# Reading the interface between a helical minibinder and an IPT/TIG domain protein

The target is a bacterial IPT/TIG domain-containing protein: MRKLAATIVIMLIASCGGSGLDPYPNDVPTHSPPLITRIDPESASPGDTVTIYGLGYSIIPAYNLVTFGSVSAVADSYDFLDPGSDGEFEILTVVIPDDVEAGINPVMVTVHRITSNDDVSIDIIP

The starting design is a 65-residue minibinder: SEELRRLLREAAILARVIERIERLVARFAAEGRREQARRLRAILARKRHDKRQVQDQIAEARRQQ

Computed backbone of the complex, before any changes:
């Protein structure tokens, strides 16, 4: 029962290495949220692809959940910039879901259940 | 195999990202920017963990040939 979807036991005790959702033993590494530095373009419509710059993303696109306001989608791609700007050399692309509300929506990225800053926004044009 | 080539590319990307984060940590620490360095060290730990997972998958893929 040490390796379960809840993985709550792992927070306090080192466990066997390598479970599917066990993020960090030390086998217990410190969890840190992803950091979003900017989104390009800063205004777009549902169905458009946007690029999210920052750090702390997963290189597996589907492990990055992108939330626009209250609506979520998984990222379509991951890449890194070489050379990139310090602090924003990881990028995700994602298609804006159809049901995102018009107007200013905060954008967040969740990786391994840890959610990023929420102070970067996109203006959704209907 | 196609899976093995993908895993090797992922490991290479992780190695380069780790190196760049390591340089940022060293720079921010030298500049006295302790909070930023601390945040980067936590991100670095996650990347190192991810790289170990990819390396384990590479080892498994090689056993299956």
């Amino acid at each position: 029962m040490r390796k379960l979807a809840a993985t709550i036991v792992i927070m306090l005790i080192a466990s066997c290495g390598g479970s599917g959702l066990d993020p960090y033993p030390n086998d217990v590494p410190t969890h840190s949220p992803p950091l979003i530095t900017r989104i390009d373009p800063e205004s777009a419509s549902p169905g458009d692809t946007v690029t999210i710059y920052g750090l702390g993303y997963s290189i597996i696109p589907a492990y990055n959940l992108v939330t626009f306001g209250s609506v979520s989608a998984v990222a379509d791609s991951y890449d890194f910039l070489d050379p990139g700007s310090d602090g924003e050399f990881e990028i995700l692309t994602v298609v804006i879901p159809d049901d995102v509300e018009a107007g200013i929506n905060p954008v967040m990225v969740t990786v391994h259940r840890i959610t990023s800053n929420d102070d970067v926004s996109i203006d959704i044009i209907p | 195999s196609e899976e093995l080539r993908r895993l090797l590319r992922e490991a290479a990307i992780l190695a380069r990202v780790i190196e760049r984060i390591e340089r940022l940590v060293a720079r921010f620490a030298a500049e006295g920017r302790r909070e930023q360095a601390r945040r980067l060290r936590a991100i670095l730990a996650r990347k190192r963990h991810d790289k170990r997972q990819v390396q384990d998958q590479i080892a498994e893929a090689r056993r299956q040939q």

The binder is two helices joined by a loop, and its site is mostly target loops. Helix 1 runs past the target's Ile59, Phe80 and Phe89 toward Asp86, while helix 2 reaches the target's Pro29, Tyr57, Glu90 and His112.

All structures and outcomes here are computed rather than measured, with each mutation's effect inferred from how a structure prediction model judges the interface. Each mutant is made from the best design so far, the baseline, and is carried forward only if it improves on it. Mutated positions always belong to the binder.

## Along helix 2

Is Gln53→Asn an upgrade? No, the prediction makes it more of a sidegrade. Gln53 only grazes the target's Asp22, and the shorter amide grazes Tyr24 instead. The binder's Ile21 also loses touch with the target's Leu55, at no evident cost.

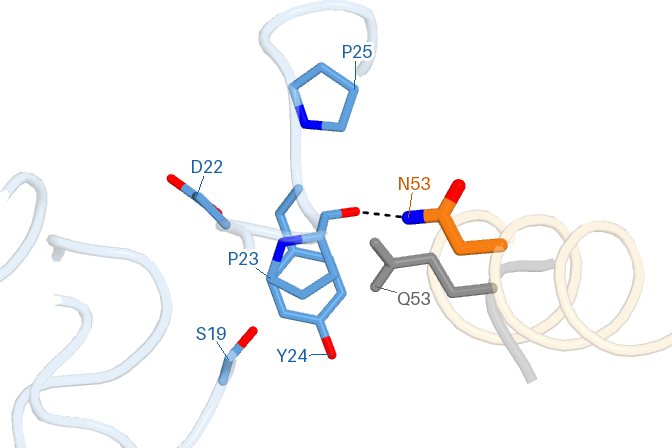
Gln53→Asn near target Asp22 and Tyr24, with the old side chain gray, the new one orange and target residues blue. Dashes in these pictures mark polar contacts in a single prediction; the text counts only contacts that most of the models share.

Is Leu40→His/Ile43→Asn harmful or helpful? Helpful, according to the model, and this becomes the baseline. Both original side chains only brush the target around Leu55. In a shifted pose, His40 rests against the target's Leu55 and Gly87 and hydrogen-bonds to the Asp86 backbone, while Asn43 hydrogen-bonds to Glu90. The binder's Phe28 gains the target's Gly87, though Arg27 loses its salt bridge to Asp86. Firmer contacts may explain the gain, but neither mutation can claim it alone.

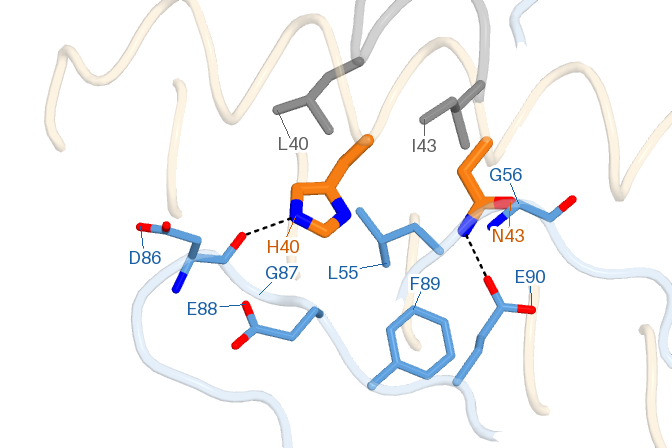
Leu40→His/Ile43→Asn with target Leu55, Asp86, Gly87 and Glu90.

Does Asn43→Val weaken or strengthen the association? It is predicted to strengthen it, giving a new baseline. The hydrogen bond to the target's Glu90 goes, and valine settles against Leu55 and Gly56. The pose shifts again, with the binder's His40 bonding to the target's Gly87 backbone and Val54 reaching Leu21. A compact nonpolar group seems to suit this spot better than an amide, which is costly to strip of water.

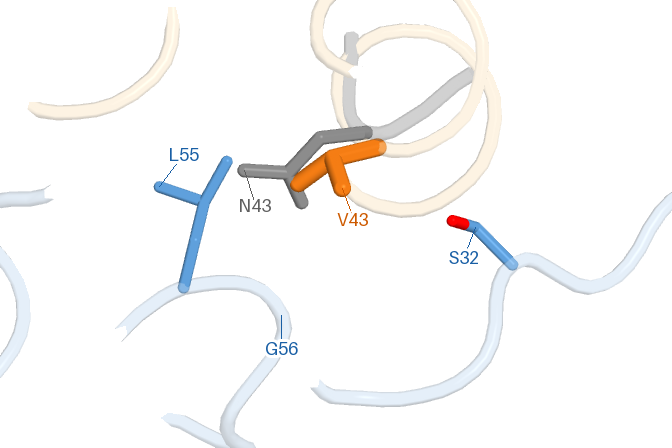
Asn43→Val with target Leu55 and Gly56, the old binder laid onto the new pose.

Does Arg6→Asn/Lys47→Phe gain or lose affinity? It loses a great deal of predicted affinity, and the model can no longer place the binder reliably. In the baseline, Arg6 on helix 1 just skims the target's Gly18 and Ser19, whereas Lys47 forms a salt bridge with Glu90 and a hydrogen bond to the Tyr57 backbone. Phenylalanine can do neither, making position 47 the likelier culprit, although the pair cannot prove it.

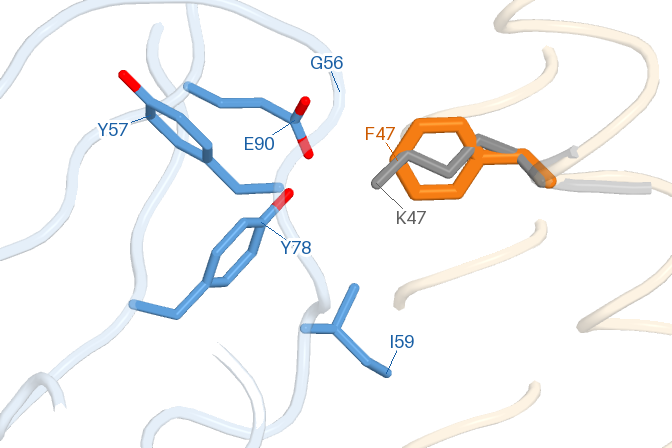
Lys47→Phe with target Tyr57 and Glu90, the mutant laid onto the baseline pose.

## Around the target's Phe80 to Glu90 segment and Leu55

How does Arg20→Ile rate? Beneficial, most likely: predicted binding improves, and the baseline takes it up. Arg20, on helix 1, lies across the target's Phe80, Pro83 and Phe89 and forms a salt bridge with Asp82. Isoleucine gives up the bridge but keeps those nonpolar neighbours, and the binder's Arg39 regains the target's Leu55. This patch of rings apparently values a hydrocarbon side chain above a charge pair.

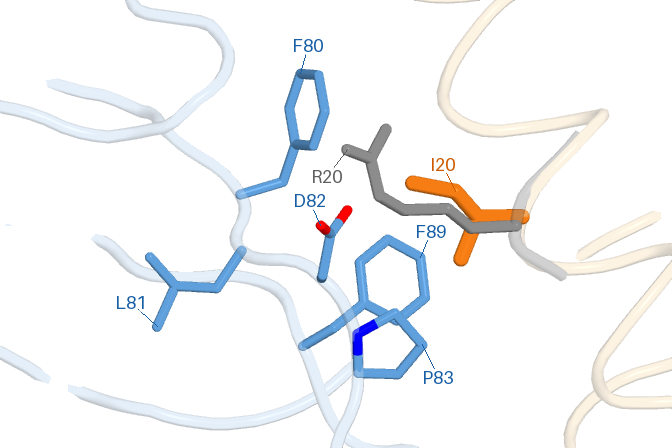
Arg20→Ile with target Phe80, Asp82, Pro83 and Phe89.

Is Leu24→Ala/Phe28→Met an upgrade? No, a sidegrade in the model. Further along helix 1, Leu24 covers the target's Pro83, Gly87 and Phe89, and alanine keeps only Phe89. Phe28 meets Asp86 and Gly87, and methionine keeps only Asp86. New contacts, including the binder's Ile13 with the target's Phe80, may offset these and other losses.

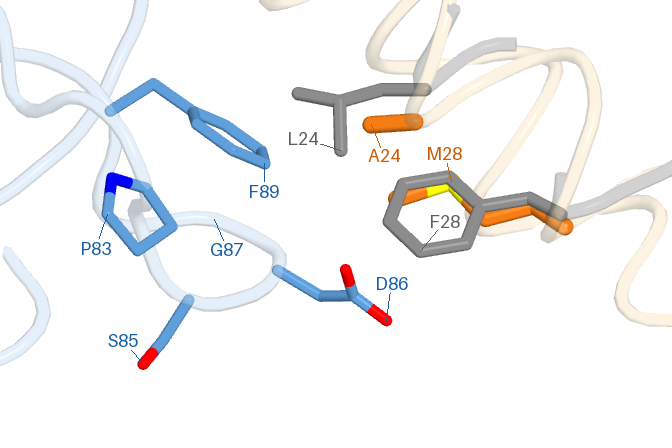
Leu24→Ala/Phe28→Met with target Pro83, Asp86, Gly87 and Phe89.

Is Arg39→Phe harmful or helpful? Harmful, the model suggests. On helix 2, both side chains lean on the target's Leu35 and Leu55, so the contacts do not explain the drop. Nonpolar neighbours are no guarantee that a more hydrophobic residue will do better.

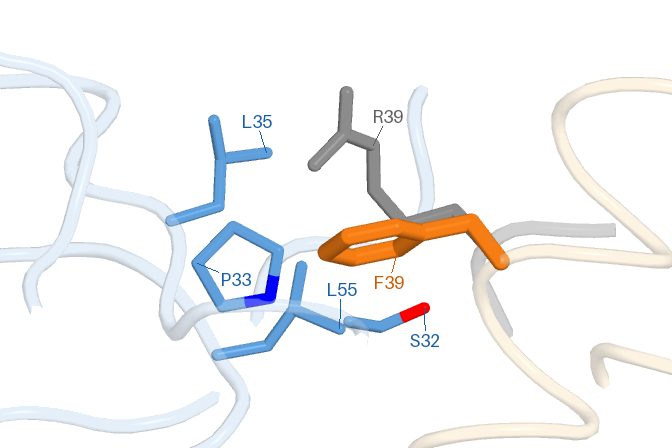
Arg39→Phe with target Leu35 and Leu55.

Does Arg27→Tyr weaken or strengthen the association? It weakens it sharply in the prediction. Arg27, late in helix 1, hydrogen-bonds to the backbone of the target's Gly84 and Ser85, while tyrosine finds no lasting contact. The pose shifts, the binder's Arg33 and Gln36 lose their backbone bonds to the same loop, and Ile20 leaves the target's Pro83. Arginine's long reach and hydrogen-bond donors seem to support a wider network.

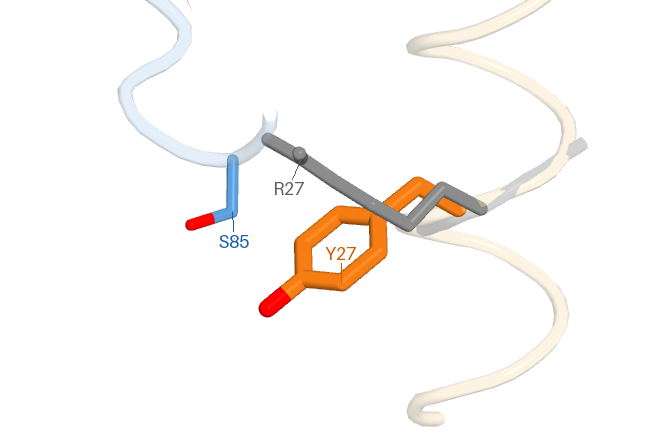
Arg27→Tyr near target Ser85, the old binder laid onto the new pose.

Does Ile21→Phe gain or lose affinity? It loses predicted affinity. Ile21, in the middle of helix 1, touches the target's Phe89, and phenylalanine keeps that contact while extending to Glu90. Perhaps the ring crowds the carboxylate that partners the binder's Lys47, though no loss of that bridge is seen.

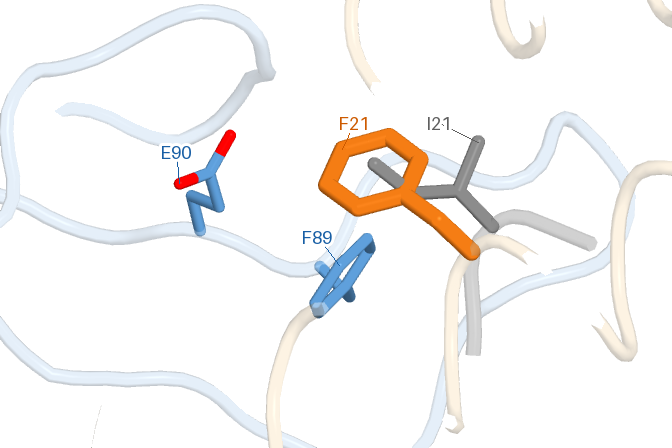
Ile21→Phe with target Phe89 and Glu90.

How does Lys47→Glu rate? Very harmful, most likely, with no dependable bound arrangement predicted. Glutamate cannot replace lysine's hydrogen bond to the target's Tyr57 backbone, and it would bring a negative charge up to Glu90. This time the mutation is alone, so the damage traces to position 47.

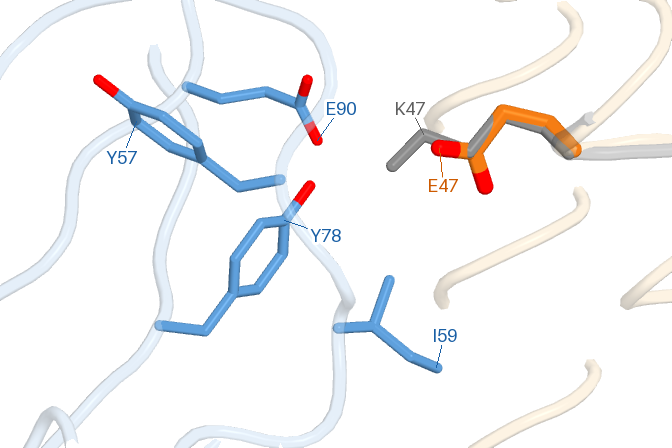
Lys47→Glu with target Tyr57 and Glu90, the mutant laid onto the baseline pose.

## The target's N-terminal stretch and the loops around the site

Is Glu10→Asp/Asp50→Asn an upgrade? No, another computed sidegrade. Glu10, early in helix 1, hydrogen-bonds to the target's Ser19 and the Gly20 backbone and lies against Ile59 and Ile60; the shorter aspartate retains only Ile59. On helix 2, Asp50 touches the target's Leu21, whereas asparagine merely brushes Pro23. The binder's His49 picks up the target's Pro25. The lost hydrogen bonds seem dispensable here.

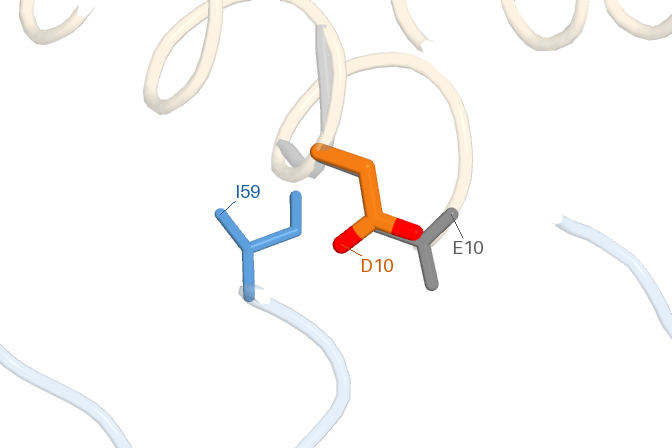
Glu10→Asp with target Ile59, the old binder laid onto the new pose.

Is Ala45→Val harmful or helpful? Neither, as far as the model can tell. On helix 2, alanine hardly reaches the target's Pro29 and Thr30, and valine makes fuller contact with Pro29. A little more hydrocarbon at this edge apparently buys nothing.

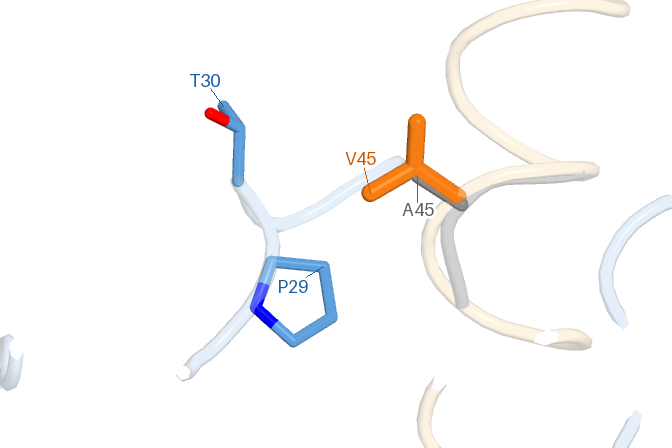
Ala45→Val with target Pro29 and Thr30.

Does Phe28→His weaken or strengthen the association? It weakens the predicted association. Phenylalanine lies against the target's Asp86 and Gly87, but the smaller, more polar ring holds no consistent contact. The binder's Arg33 and Gln36 lose their backbone bonds to that loop, and new polar contacts from Arg27 and Arg46 evidently fall short of compensating. Since methionine was tolerated in a double mutant, nonpolar bulk may matter more than aromaticity.

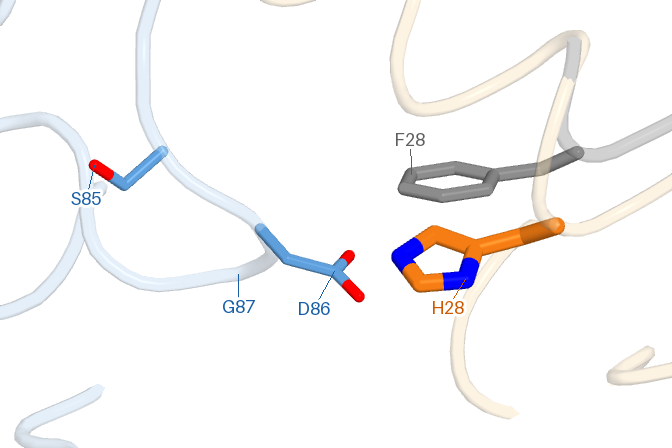
Phe28→His with target Ser85, Asp86 and Gly87.

Does Glu10→Leu/Lys47→Leu gain or lose affinity? Predicted affinity falls steeply, and the binder's placement becomes uncertain. Leucine side chains cannot make Glu10's hydrogen bonds to the target's Ser19 and Gly20, or Lys47's links to Tyr57 and Glu90. The two effects are not separated, but Asp10 gave up those bonds without apparent penalty, while every mutant lacking Lys47 has fared badly.

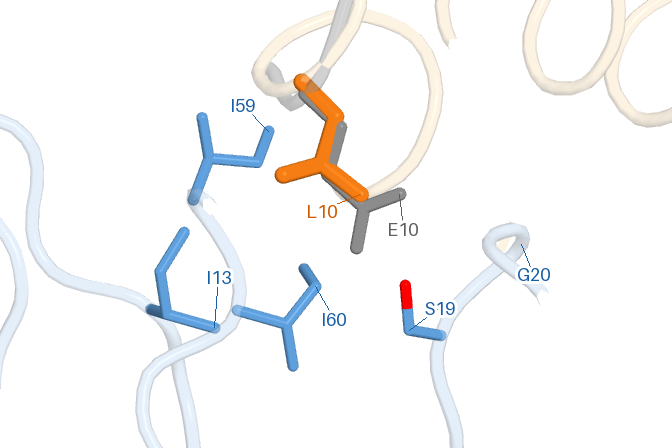
Glu10→Leu with target Ser19, Gly20, Ile59 and Ile60, the mutant laid onto the baseline pose.

How does Arg39→Trp rate? Neutral, most likely, for predicted binding. Tryptophan keeps the target's Leu35, trades Leu55 for Ser32 and Pro33, and hydrogen-bonds to the Pro33 backbone. Meanwhile the binder's Ile20 loses the target's Pro83, and Arg27 its bond to Gly84. The new hydrogen bond, which phenylalanine cannot offer, may be why this ring breaks even.

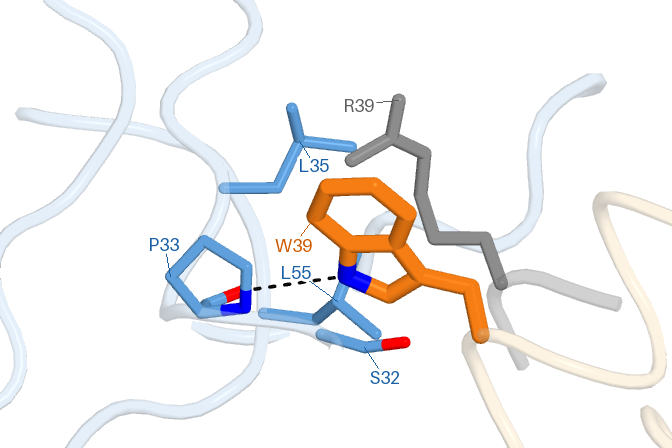
Arg39→Trp with target Ser32, Pro33, Leu35 and Leu55.

Is Arg33→Tyr an upgrade? No, a predicted downgrade. From the loop between the helices, Arg33 forms a salt bridge with the target's Asp86 and a hydrogen bond to the Ser85 backbone. Tyrosine makes no stable contact, and the binder's Gln36 loses its bond to the Asp86 backbone too. As at position 27, a neutral ring seems a poor substitute for arginine beside this acidic loop.

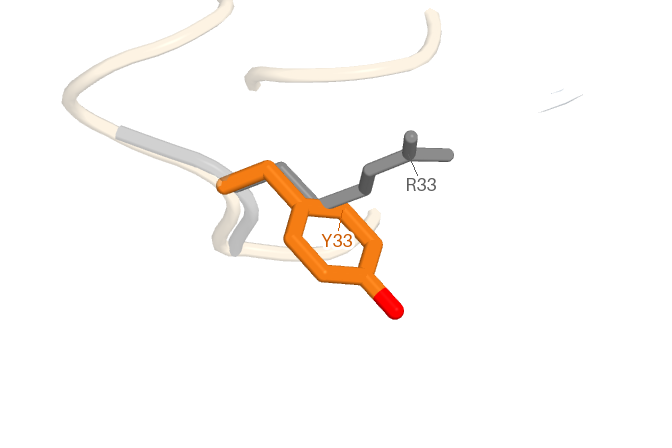
Arg33→Tyr, the old binder laid onto the new pose, with no target residue close enough to draw.

Is Glu10→Asp/Arg46→Met harmful or helpful? Neither, in the model's estimate. Asp10 again keeps only the target's Ile59. On helix 2, Arg46 rests against the target's Pro25, Val28 and His112, while methionine only skims Pro29, Gly56 and His112. Arg46 has no salt bridge to lose, which may be why it can be replaced.

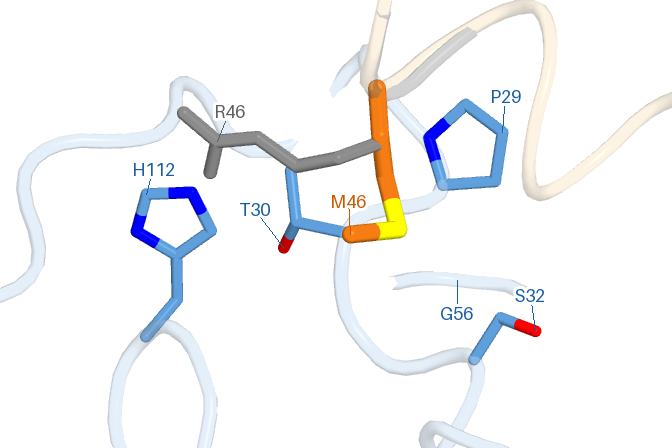
Arg46→Met with target Pro29, Gly56 and His112, the old binder laid onto the new pose.

Does Arg39→Glu weaken or strengthen the association? The model expects it to weaken. Glutamate fails to hold arginine's contacts with the target's Leu35 and Leu55, and the pose shifts. A shorter, negative side chain is plausibly ill suited to these leucines and to an acidic target.

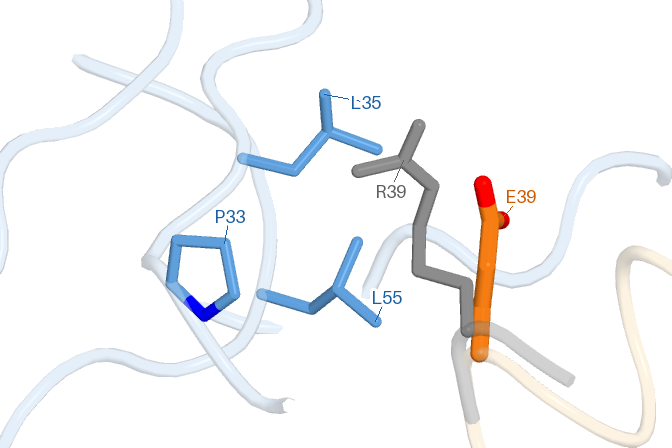
Arg39→Glu with target Pro33, Leu35 and Leu55.

Does Leu14→Met gain or lose affinity? Neither; predicted affinity is about the same. The pose shifts, but both helix 1 side chains sit against the target's Ile59, which seems content with either nonpolar partner.

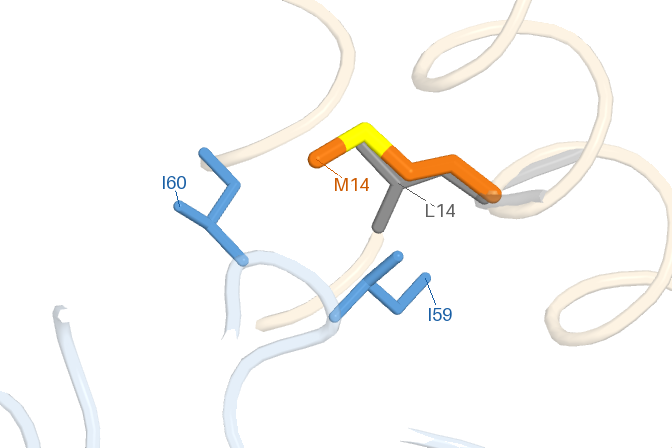
Leu14→Met with target Ile59 and Ile60, the old binder laid onto the new pose.

## The whole interface

The best design differs from the start by Arg20→Ile/Leu40→His/Ile43→Val. It is predicted to bind far better, with a confidently modelled interface.

Its sequence is: SEELRRLLREAAILARVIEIIERLVARFAAEGRREQARRHRAVLARKRHDKRQVQDQIAEARRQQ

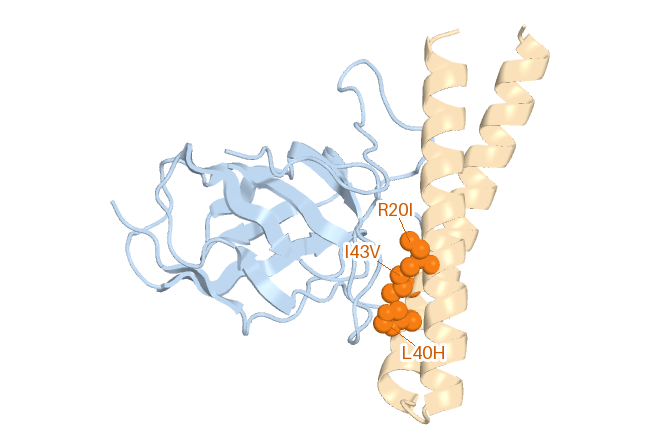
The final complex, with the target pale blue, the binder pale orange and side chains that differ from the start as orange spheres.

So what does this target want? The predictions favor positive, hydrogen-bonding side chains at particular binder positions: Lys47 for the target's Glu90 and Tyr57 backbone, and Arg27 and Arg33 for the loop from Gly84 to Asp86. The binder's Gln36 and His40 add backbone hydrogen bonds along that loop, though His40 was never tested alone.

Between these anchors, the predictions favor aliphatic residues: Ile20 and Ile21 against the target's Phe89 patch, and Val43 against its Leu55 and Gly56. Binder position 28 seems to need nonpolar bulk, and position 39 does best with arginine or tryptophan. Positions 10, 14, 24, 45, 46, 50 and 53 tolerate certain substitutions, some tested only in pairs, without predicted gain.

Above all, the predictions argue against replacing the binder's Lys47 or putting tyrosine at 27. They also disfavor tyrosine at 33, phenylalanine at 21 or 39, histidine at 28 and glutamate at 39.